Mutating an antibody Fv against a winged helix domain

The site on this target, a winged helix domain-containing protein from Alphaproteobacteria, posed a mixed chemical problem. Strands, loops and the end of a helix brought hydrophobic side chains together with charged groups and exposed backbone. A binder had to cover the oily patches while supplying partners for polar atoms that it shut off from water.

Target sequence: MARLSRKFIVDYPSGQLELTLTGQPCRTLIALIEYPKGITSGDVSVWGWGYRLSAYVHQLRHEHGLDIAMLKEPHIVPGGKGWHGRYKLITTVKLLGVEGFENDCS

Starting antibody Fv: VH: QVQLQQSGAELVKPGASVKLSCKASGYTFTSYNINWVRQRPEQGLEWIGWIIPKNGNTQYNEKFKGKATLTTDTSSSTAYMQLSRLTSEDSAVYFCARNDNSIGLAYWGQGTLVTVSA VL: DIVMTQSPATLSVTPGDRVSLSCRASQSVSNYLHWYQQKSHESPRLLIKYASTLVSGIPSRFSGSGSGSDFTLSINSVEPEDVGVYYCQNVYAVPWTFGAGTKLELK

In silico complex, binder last:
Amino acid sequence: MARLSRKFIVDYPSGQLELTLTGQPCRTLIALIEYPKGITSGDVSVWGWGYRLSAYVHQLRHEHGLDIAMLKEPHIVPGGKGWHGRYKLITTVKLLGVEGFENDCS
Amino acid sequence: QVQLQQSGAELVKPGASVKLSCKASGYTFTSYNINWVRQRPEQGLEWIGWIIPKNGNTQYNEKFKGKATLTTDTSSSTAYMQLSRLTSEDSAVYFCARNDNSIGLAYWGQGTLVTVSA
Amino acid sequence: DIVMTQSPATLSVTPGDRVSLSCRASQSVSNYLHWYQQKSHESPRLLIKYASTLVSGIPSRFSGSGSGSDFTLSINSVEPEDVGVYYCQNVYAVPWTFGAGTKLELK
């Protein structure tokens, strides 16, 4: 299947801008839009993605200026307790032309 | 490669109008905004406004409302800025610029010098 | 309008120096702050976006830091080709506003 780009409308503080993404940053942004309460590295692992969520969140923040919060959540591990990050999209973003394509970013 | 080619220098009299052009190539013209920036001698850079070629919508710096009018011709991939009722204060270099895949102005034209002289 | 104040107005340097250029916003702009370089008789060039993100193709000696209202552009070892005027830009709110610039020149 041919690799396609996806377009988004981003509400920056100064105004709206159209953003075009491909690949894993695009998949990550779509997931952040679809799960407004946020996503974790565990979710990405269950979905069969490579464990690189923080790298793509970093790219979305620093290349494209998106505001994405990270919320610490506790979890229980053998030998104690730990935490993991939940990434939640704060910037309002709308995906354009979403119908009919499941792997448009790949 | 992205290029913005601006029209040549203008020497005009006070009270006149001038229409500057910015021809885009190397990308899909309707996918990005065109911004205009003024640089007067010793005064740095001033953002004039942007135009969205896809729909013609504009945003102006209030300082330039009534002075500048932004338009595009999508069939020729060209953005225009008309400056009206020129005075010596309008003598400057005028740049067009395009955002990258963000709000940064990554691509700039070479600038058009406008000289308003009595 | 958000006023961007740059200092110093002029900075005289020797190649190899580490330099820092200051930009202060009259109100918070979060990280919506860009830096540009303009060499003599040239168009501005985007160096840094969103306060700290180096644009592809810009030498790694350039870096940006800060958030909110206080920002710094750093050059860790100045080269002769770095001579020019450096502008910061508010992209948080319309109108987008530039500072007056810092002129970097050789001694």

Residues were numbered sequentially along each chain. Antibody residues carry the label heavy or light, and unlabelled residues belong to the target. All structures were modelled, and every effect on binding described here came from a calculation on the interface, with nothing measured experimentally.

In the starting model, heavy CDR-H3 lay against the strand residues Y12, L17, L19 and T20, and heavy K54 formed a salt bridge with E18. Light CDR-L3 met the loop at P13 and S14, while light CDR-L1, CDR-L2 and framework residue light K49 reached the stretch from H62 to G65.

Variant 1. Heavy N101S and heavy S102T, made together in CDR-H3, gave a poorer predicted binder than the starting design. Heavy N101 had rested against L19 and H64, hydrogen bonding to the T20 backbone and, through its own backbone, to H64. Heavy S102 had only grazed the target. The variant could not be placed reliably. Serine may have been too short to reach T20, or branched threonine may have crowded the loop, but the effects could not be separated. Neither mutation was kept.

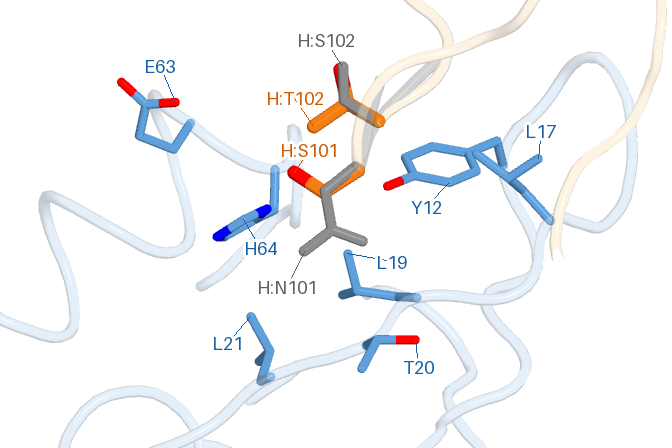
Heavy N101S and heavy S102T overlaid on the earlier pose near L19, T20 and H64, with old side chains gray, new ones orange and target residues blue. Each close-up shows one of several predicted models, with close polar atoms joined by dashes; some don't hold up in repeat predictions, and the text doesn't count them.

Variant 2. With light N31R in CDR-L1 and light V91T in CDR-L3, predicted affinity was higher. Light N31 had made no lasting contact, whereas the arginine lay against G65 and hydrogen bonded to the backbone of R61 and L66. Its long side chain and guanidinium donors suit the carbonyls left free at a helix end. Light T91 retained the valine's backbone hydrogen bond to S14, and heavy S31 gained a bond to E18. The arginine had the more visible role, though neither mutation was tested alone. Both were carried forward.

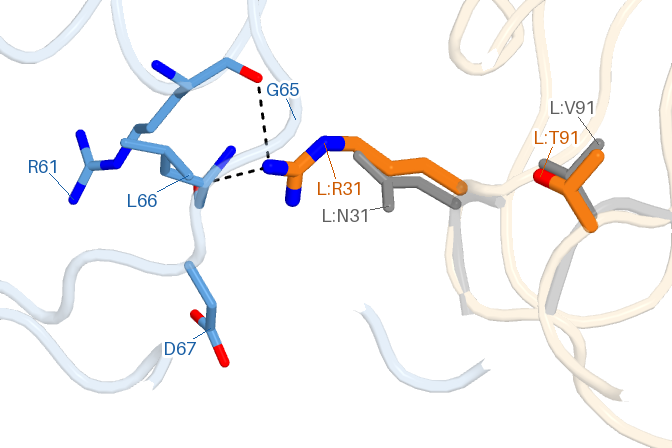
Light N31R and light V91T, shown with R61, G65, L66 and D67.

Variant 3. Combining heavy S31N in CDR-H1 with heavy N99Q in CDR-H3 left predicted affinity essentially unchanged. Heavy S31 had hydrogen bonded to K7 and E18, and asparagine kept only the bond to K7. Heavy N99 had packed against L17, which the longer glutamine merely brushed. These contacts seemed to matter little, unless other changes offset their loss. Variant 2 remained the best design so far.

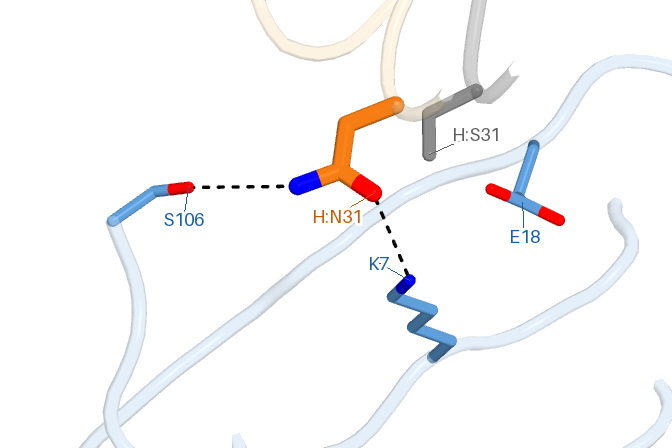
Heavy S31N beside K7 and E18.

Variant 4. Heavy S31R made the antibody less likely to bind, by the model. The serine's hydrogen bonds to K7 and E18 gave way to an uncertain placement of the whole Fv. Arginine could in principle pair with E18, but it also brought bulk and positive charge close to K7. This might explain why it fared worse than the variant carrying a small, neutral asparagine. The serine stayed.

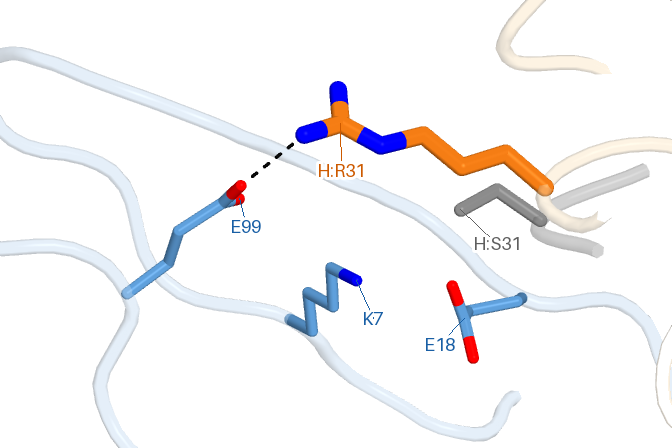
Heavy S31R with K7, E18 and E99.

Variant 5. Predicted affinity was much lower after heavy S102R. The serine had sat in light contact with Y12, L17, L19 and E63, and no dependable arrangement was found with arginine. A residue with weak contacts can still occupy a tight space, and here a long, charged side chain probably lacked room, even with the acidic E63 nearby. The mutation was dropped.

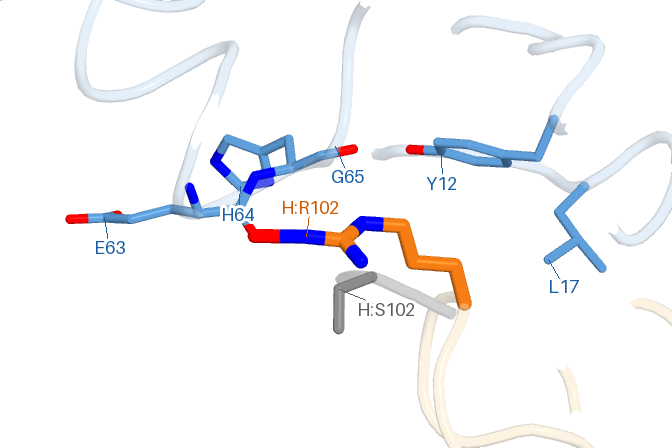
Heavy S102R among Y12, L17, E63, H64 and G65.

Variant 6. Light T53V, in CDR-L2, produced a far poorer predicted binder. Threonine had both packed against H62 and hydrogen bonded to its backbone, while the valine variant had no trustworthy docking position. Valine has nearly the same shape but carries a methyl in place of the hydroxyl, so the result pointed to the hydrogen bond as the important feature. Threonine was retained.

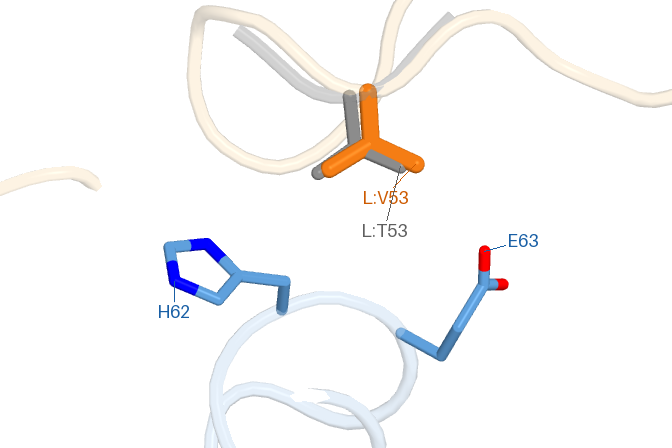
Light T53V next to H62 and E63.

Variant 7. By the model, light V94D in CDR-L3 left the Fv much less likely to bind. The valine had leaned on S14, and with aspartate the complex was poorly defined. Exchanging a nonpolar surface for a carboxylate may have cost packing and placed a charge where it had no good partner. The best design so far was unchanged.

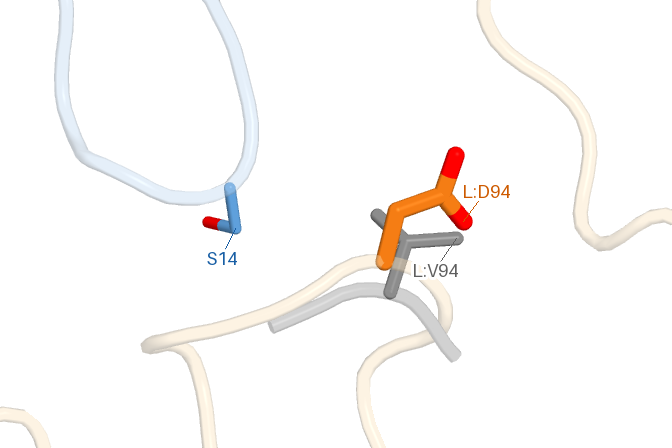
Light V94D beside S14.

Variant 8. Light Y32N, in CDR-L1, sharply lowered predicted affinity. The tyrosine had covered Y12 and P13 and hydrogen bonded to the G65 backbone, bridging separate parts of the site. The model could not settle on a complex with asparagine. Aromatic rings pack well against tyrosine and proline, and a short amide probably offered neither the surface nor the reach. It was not adopted.

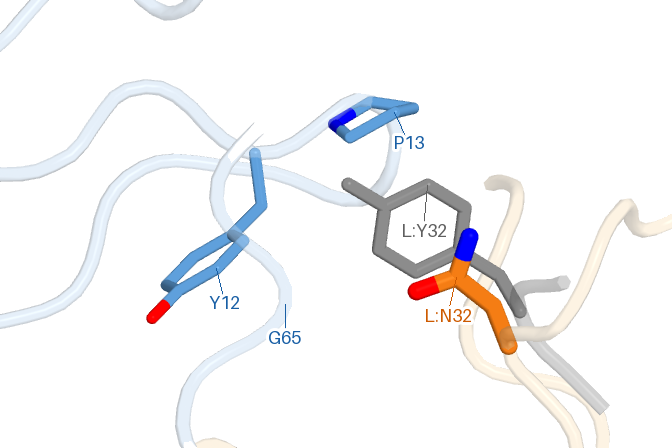
Light Y32N facing Y12, P13 and G65.

Variant 9. A better predicted binder came from light Y50F in CDR-L2. Phenylalanine lay against H64 and G65 just as tyrosine had. The lost hydroxyl had made no hydrogen bond to the target, so removing it may have avoided the cost of burying an unpaired polar group. Elsewhere, heavy I103 regained the packing against L17 seen at the start, and heavy S31 lost its bond to E18. This became the best design so far.

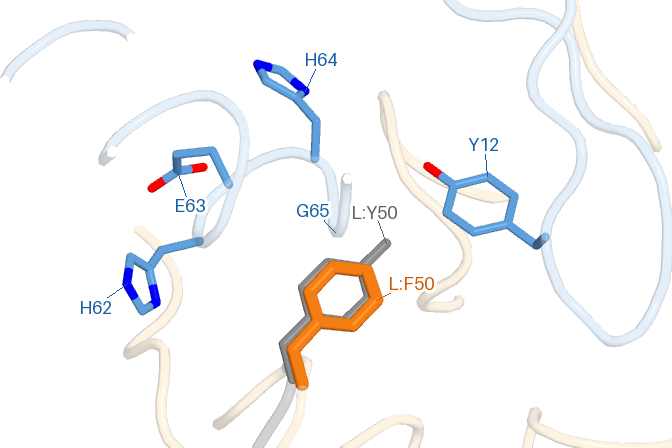
Light Y50F near H64 and G65, with Y12, H62 and E63 also drawn.

Variant 10. Light F50T, at the same position, was much less likely to bind, by the model. The ring's contacts with H64 and G65 were replaced by no convincing binding mode. Glycine leaves the backbone open to a flat aromatic face, which tyrosine and phenylalanine could both provide and a small, branched threonine presumably could not. Phenylalanine was kept.

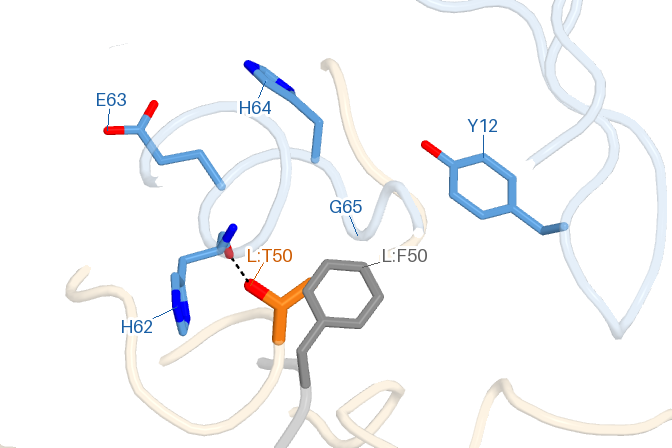
Light F50T in the pocket formed by Y12, H62, E63, H64 and G65.

Variant 11. With light V94G, predicted affinity was far lower. Glycine removed the side chain that had touched S14, and the Fv's position became uncertain. Since aspartate had also fared badly, unwanted charge could not be the whole explanation at this position. Valine may have contributed packing, or its branched side chain may have helped shape CDR-L3. It stayed in place.

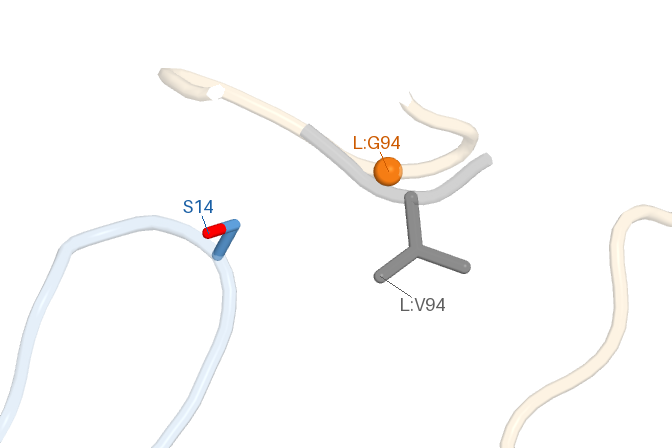
Light V94G near S14.

Variant 12. Heavy N101D made the Fv a better predicted binder. Aspartate preserved the hydrogen bond to the T20 backbone and the bond from its own backbone to H64, and it added packing against T20. It has the reach of asparagine, which the serine in variant 1 lacked, and a carboxylate is a stronger acceptor for a backbone NH than an amide is. That could account for the gain. The mutation joined the best design so far.

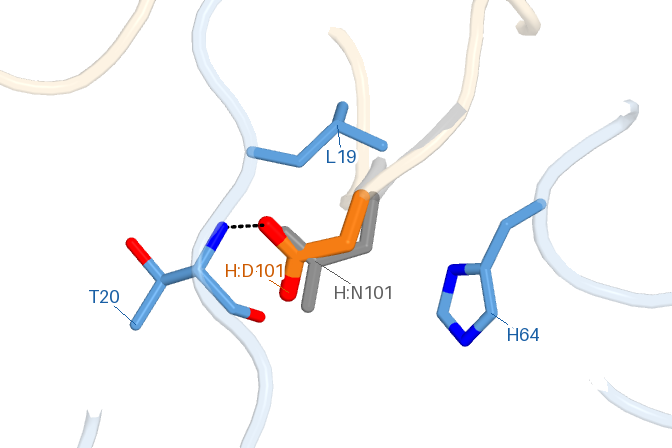
Heavy N101D with L19, T20 and H64.

Variant 13. Light Y32W resulted in a much poorer predicted binder. By this stage the tyrosine no longer bonded to G65 but still packed against Y12 and P13. No reliable complex emerged with tryptophan. Taken with the asparagine result, this suggested a space fitted to a single ring, which a smaller residue underfilled and a fused ring system overfilled. Tyrosine remained.

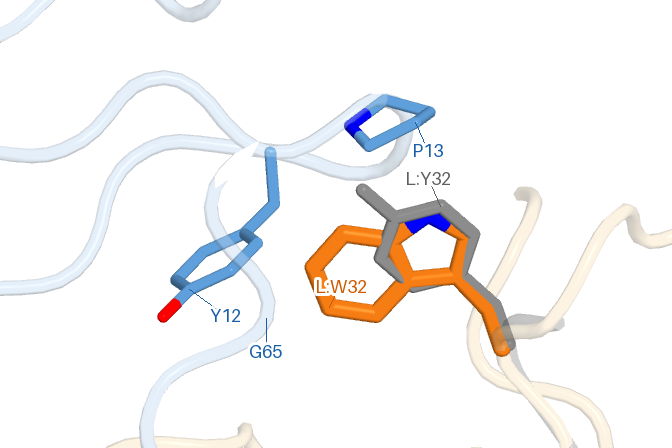
Light Y32W overlaid on the earlier pose beside Y12, P13 and G65.

Variant 14. Heavy I103P, in CDR-H3, was more likely to bind, by the model. Proline packed against Y12 and L17 as isoleucine had, while light V94 lost its contact with S14. The contacts therefore did not explain the improvement. One possibility is that proline held the loop in a suitable shape while still presenting a nonpolar surface. The mutation was carried forward.

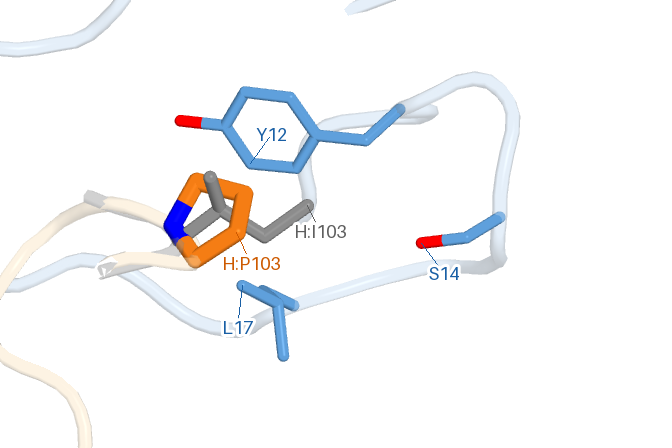
Heavy I103P with Y12, S14 and L17.

Variant 15. Predicted affinity fell steeply with heavy S102M. The serine had made only glancing contact with Y12, L17 and E63, and the methionine variant could not be docked with confidence. Methionine is neutral and flexible, yet it fared as badly as arginine, making size a likelier problem than charge. The setback with threonine in variant 1 was compatible with this, although confounded by a second mutation. Serine was retained.

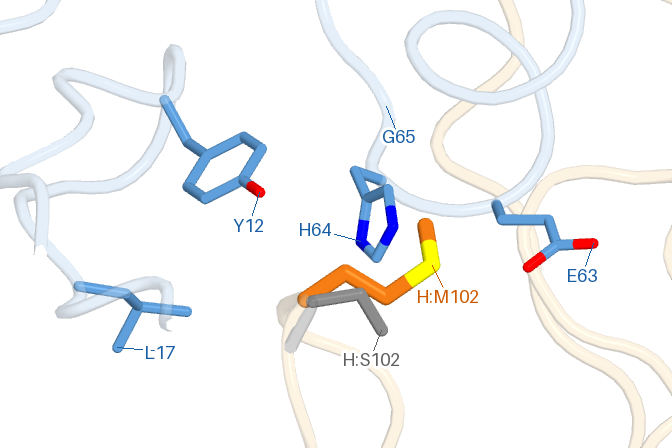
Heavy S102M surrounded by Y12, L17, E63, H64 and G65.

Variant 14 was the best design overall, carrying heavy N101D and I103P with light N31R, Y50F and V91T. Its predicted affinity was far higher than that of the starting Fv, though confidence in the modelled interface was only moderate. In this model light R31 also hydrogen bonded to the G65 backbone and formed a salt bridge with D67.

Final antibody Fv: VH: QVQLQQSGAELVKPGASVKLSCKASGYTFTSYNINWVRQRPEQGLEWIGWIIPKNGNTQYNEKFKGKATLTTDTSSSTAYMQLSRLTSEDSAVYFCARNDDSPGLAYWGQGTLVTVSA VL: DIVMTQSPATLSVTPGDRVSLSCRASQSVSRYLHWYQQKSHESPRLLIKFASTLVSGIPSRFSGSGSGSDFTLSINSVEPEDVGVYYCQNTYAVPWTFGAGTKLELK

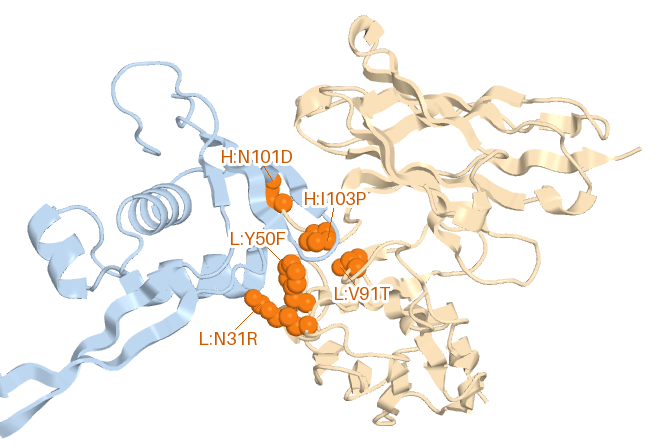
The final complex, with the target pale blue, the antibody pale orange and side chains that differ from the start as orange spheres.

For this target, the predictions favored polar side chains that reached exposed backbone: aspartate at heavy 101 for T20, a threonine hydroxyl at light 53 for H62, and arginine at light 31, introduced alongside light T91, for the helix end and following loop. Between these they favored closely fitted rings: phenylalanine at light 50 over H64 and G65, tyrosine at light 32 against Y12 and P13, and proline at heavy 103 against Y12 and L17. The salt bridges from heavy K54 to E18 and light K49 to E63 persisted but were not tested, nor were the contacts of light Y92 and W96 with the P13–S14 loop.

The predictions disfavored long side chains at heavy 102, arginine at heavy 31, loss of the hydroxyl at light 53, loss of the ring at light 50, and a much smaller or larger residue at light 32. They also favored valine over aspartate or glycine at light 94, even though it no longer packed against the target in the final model.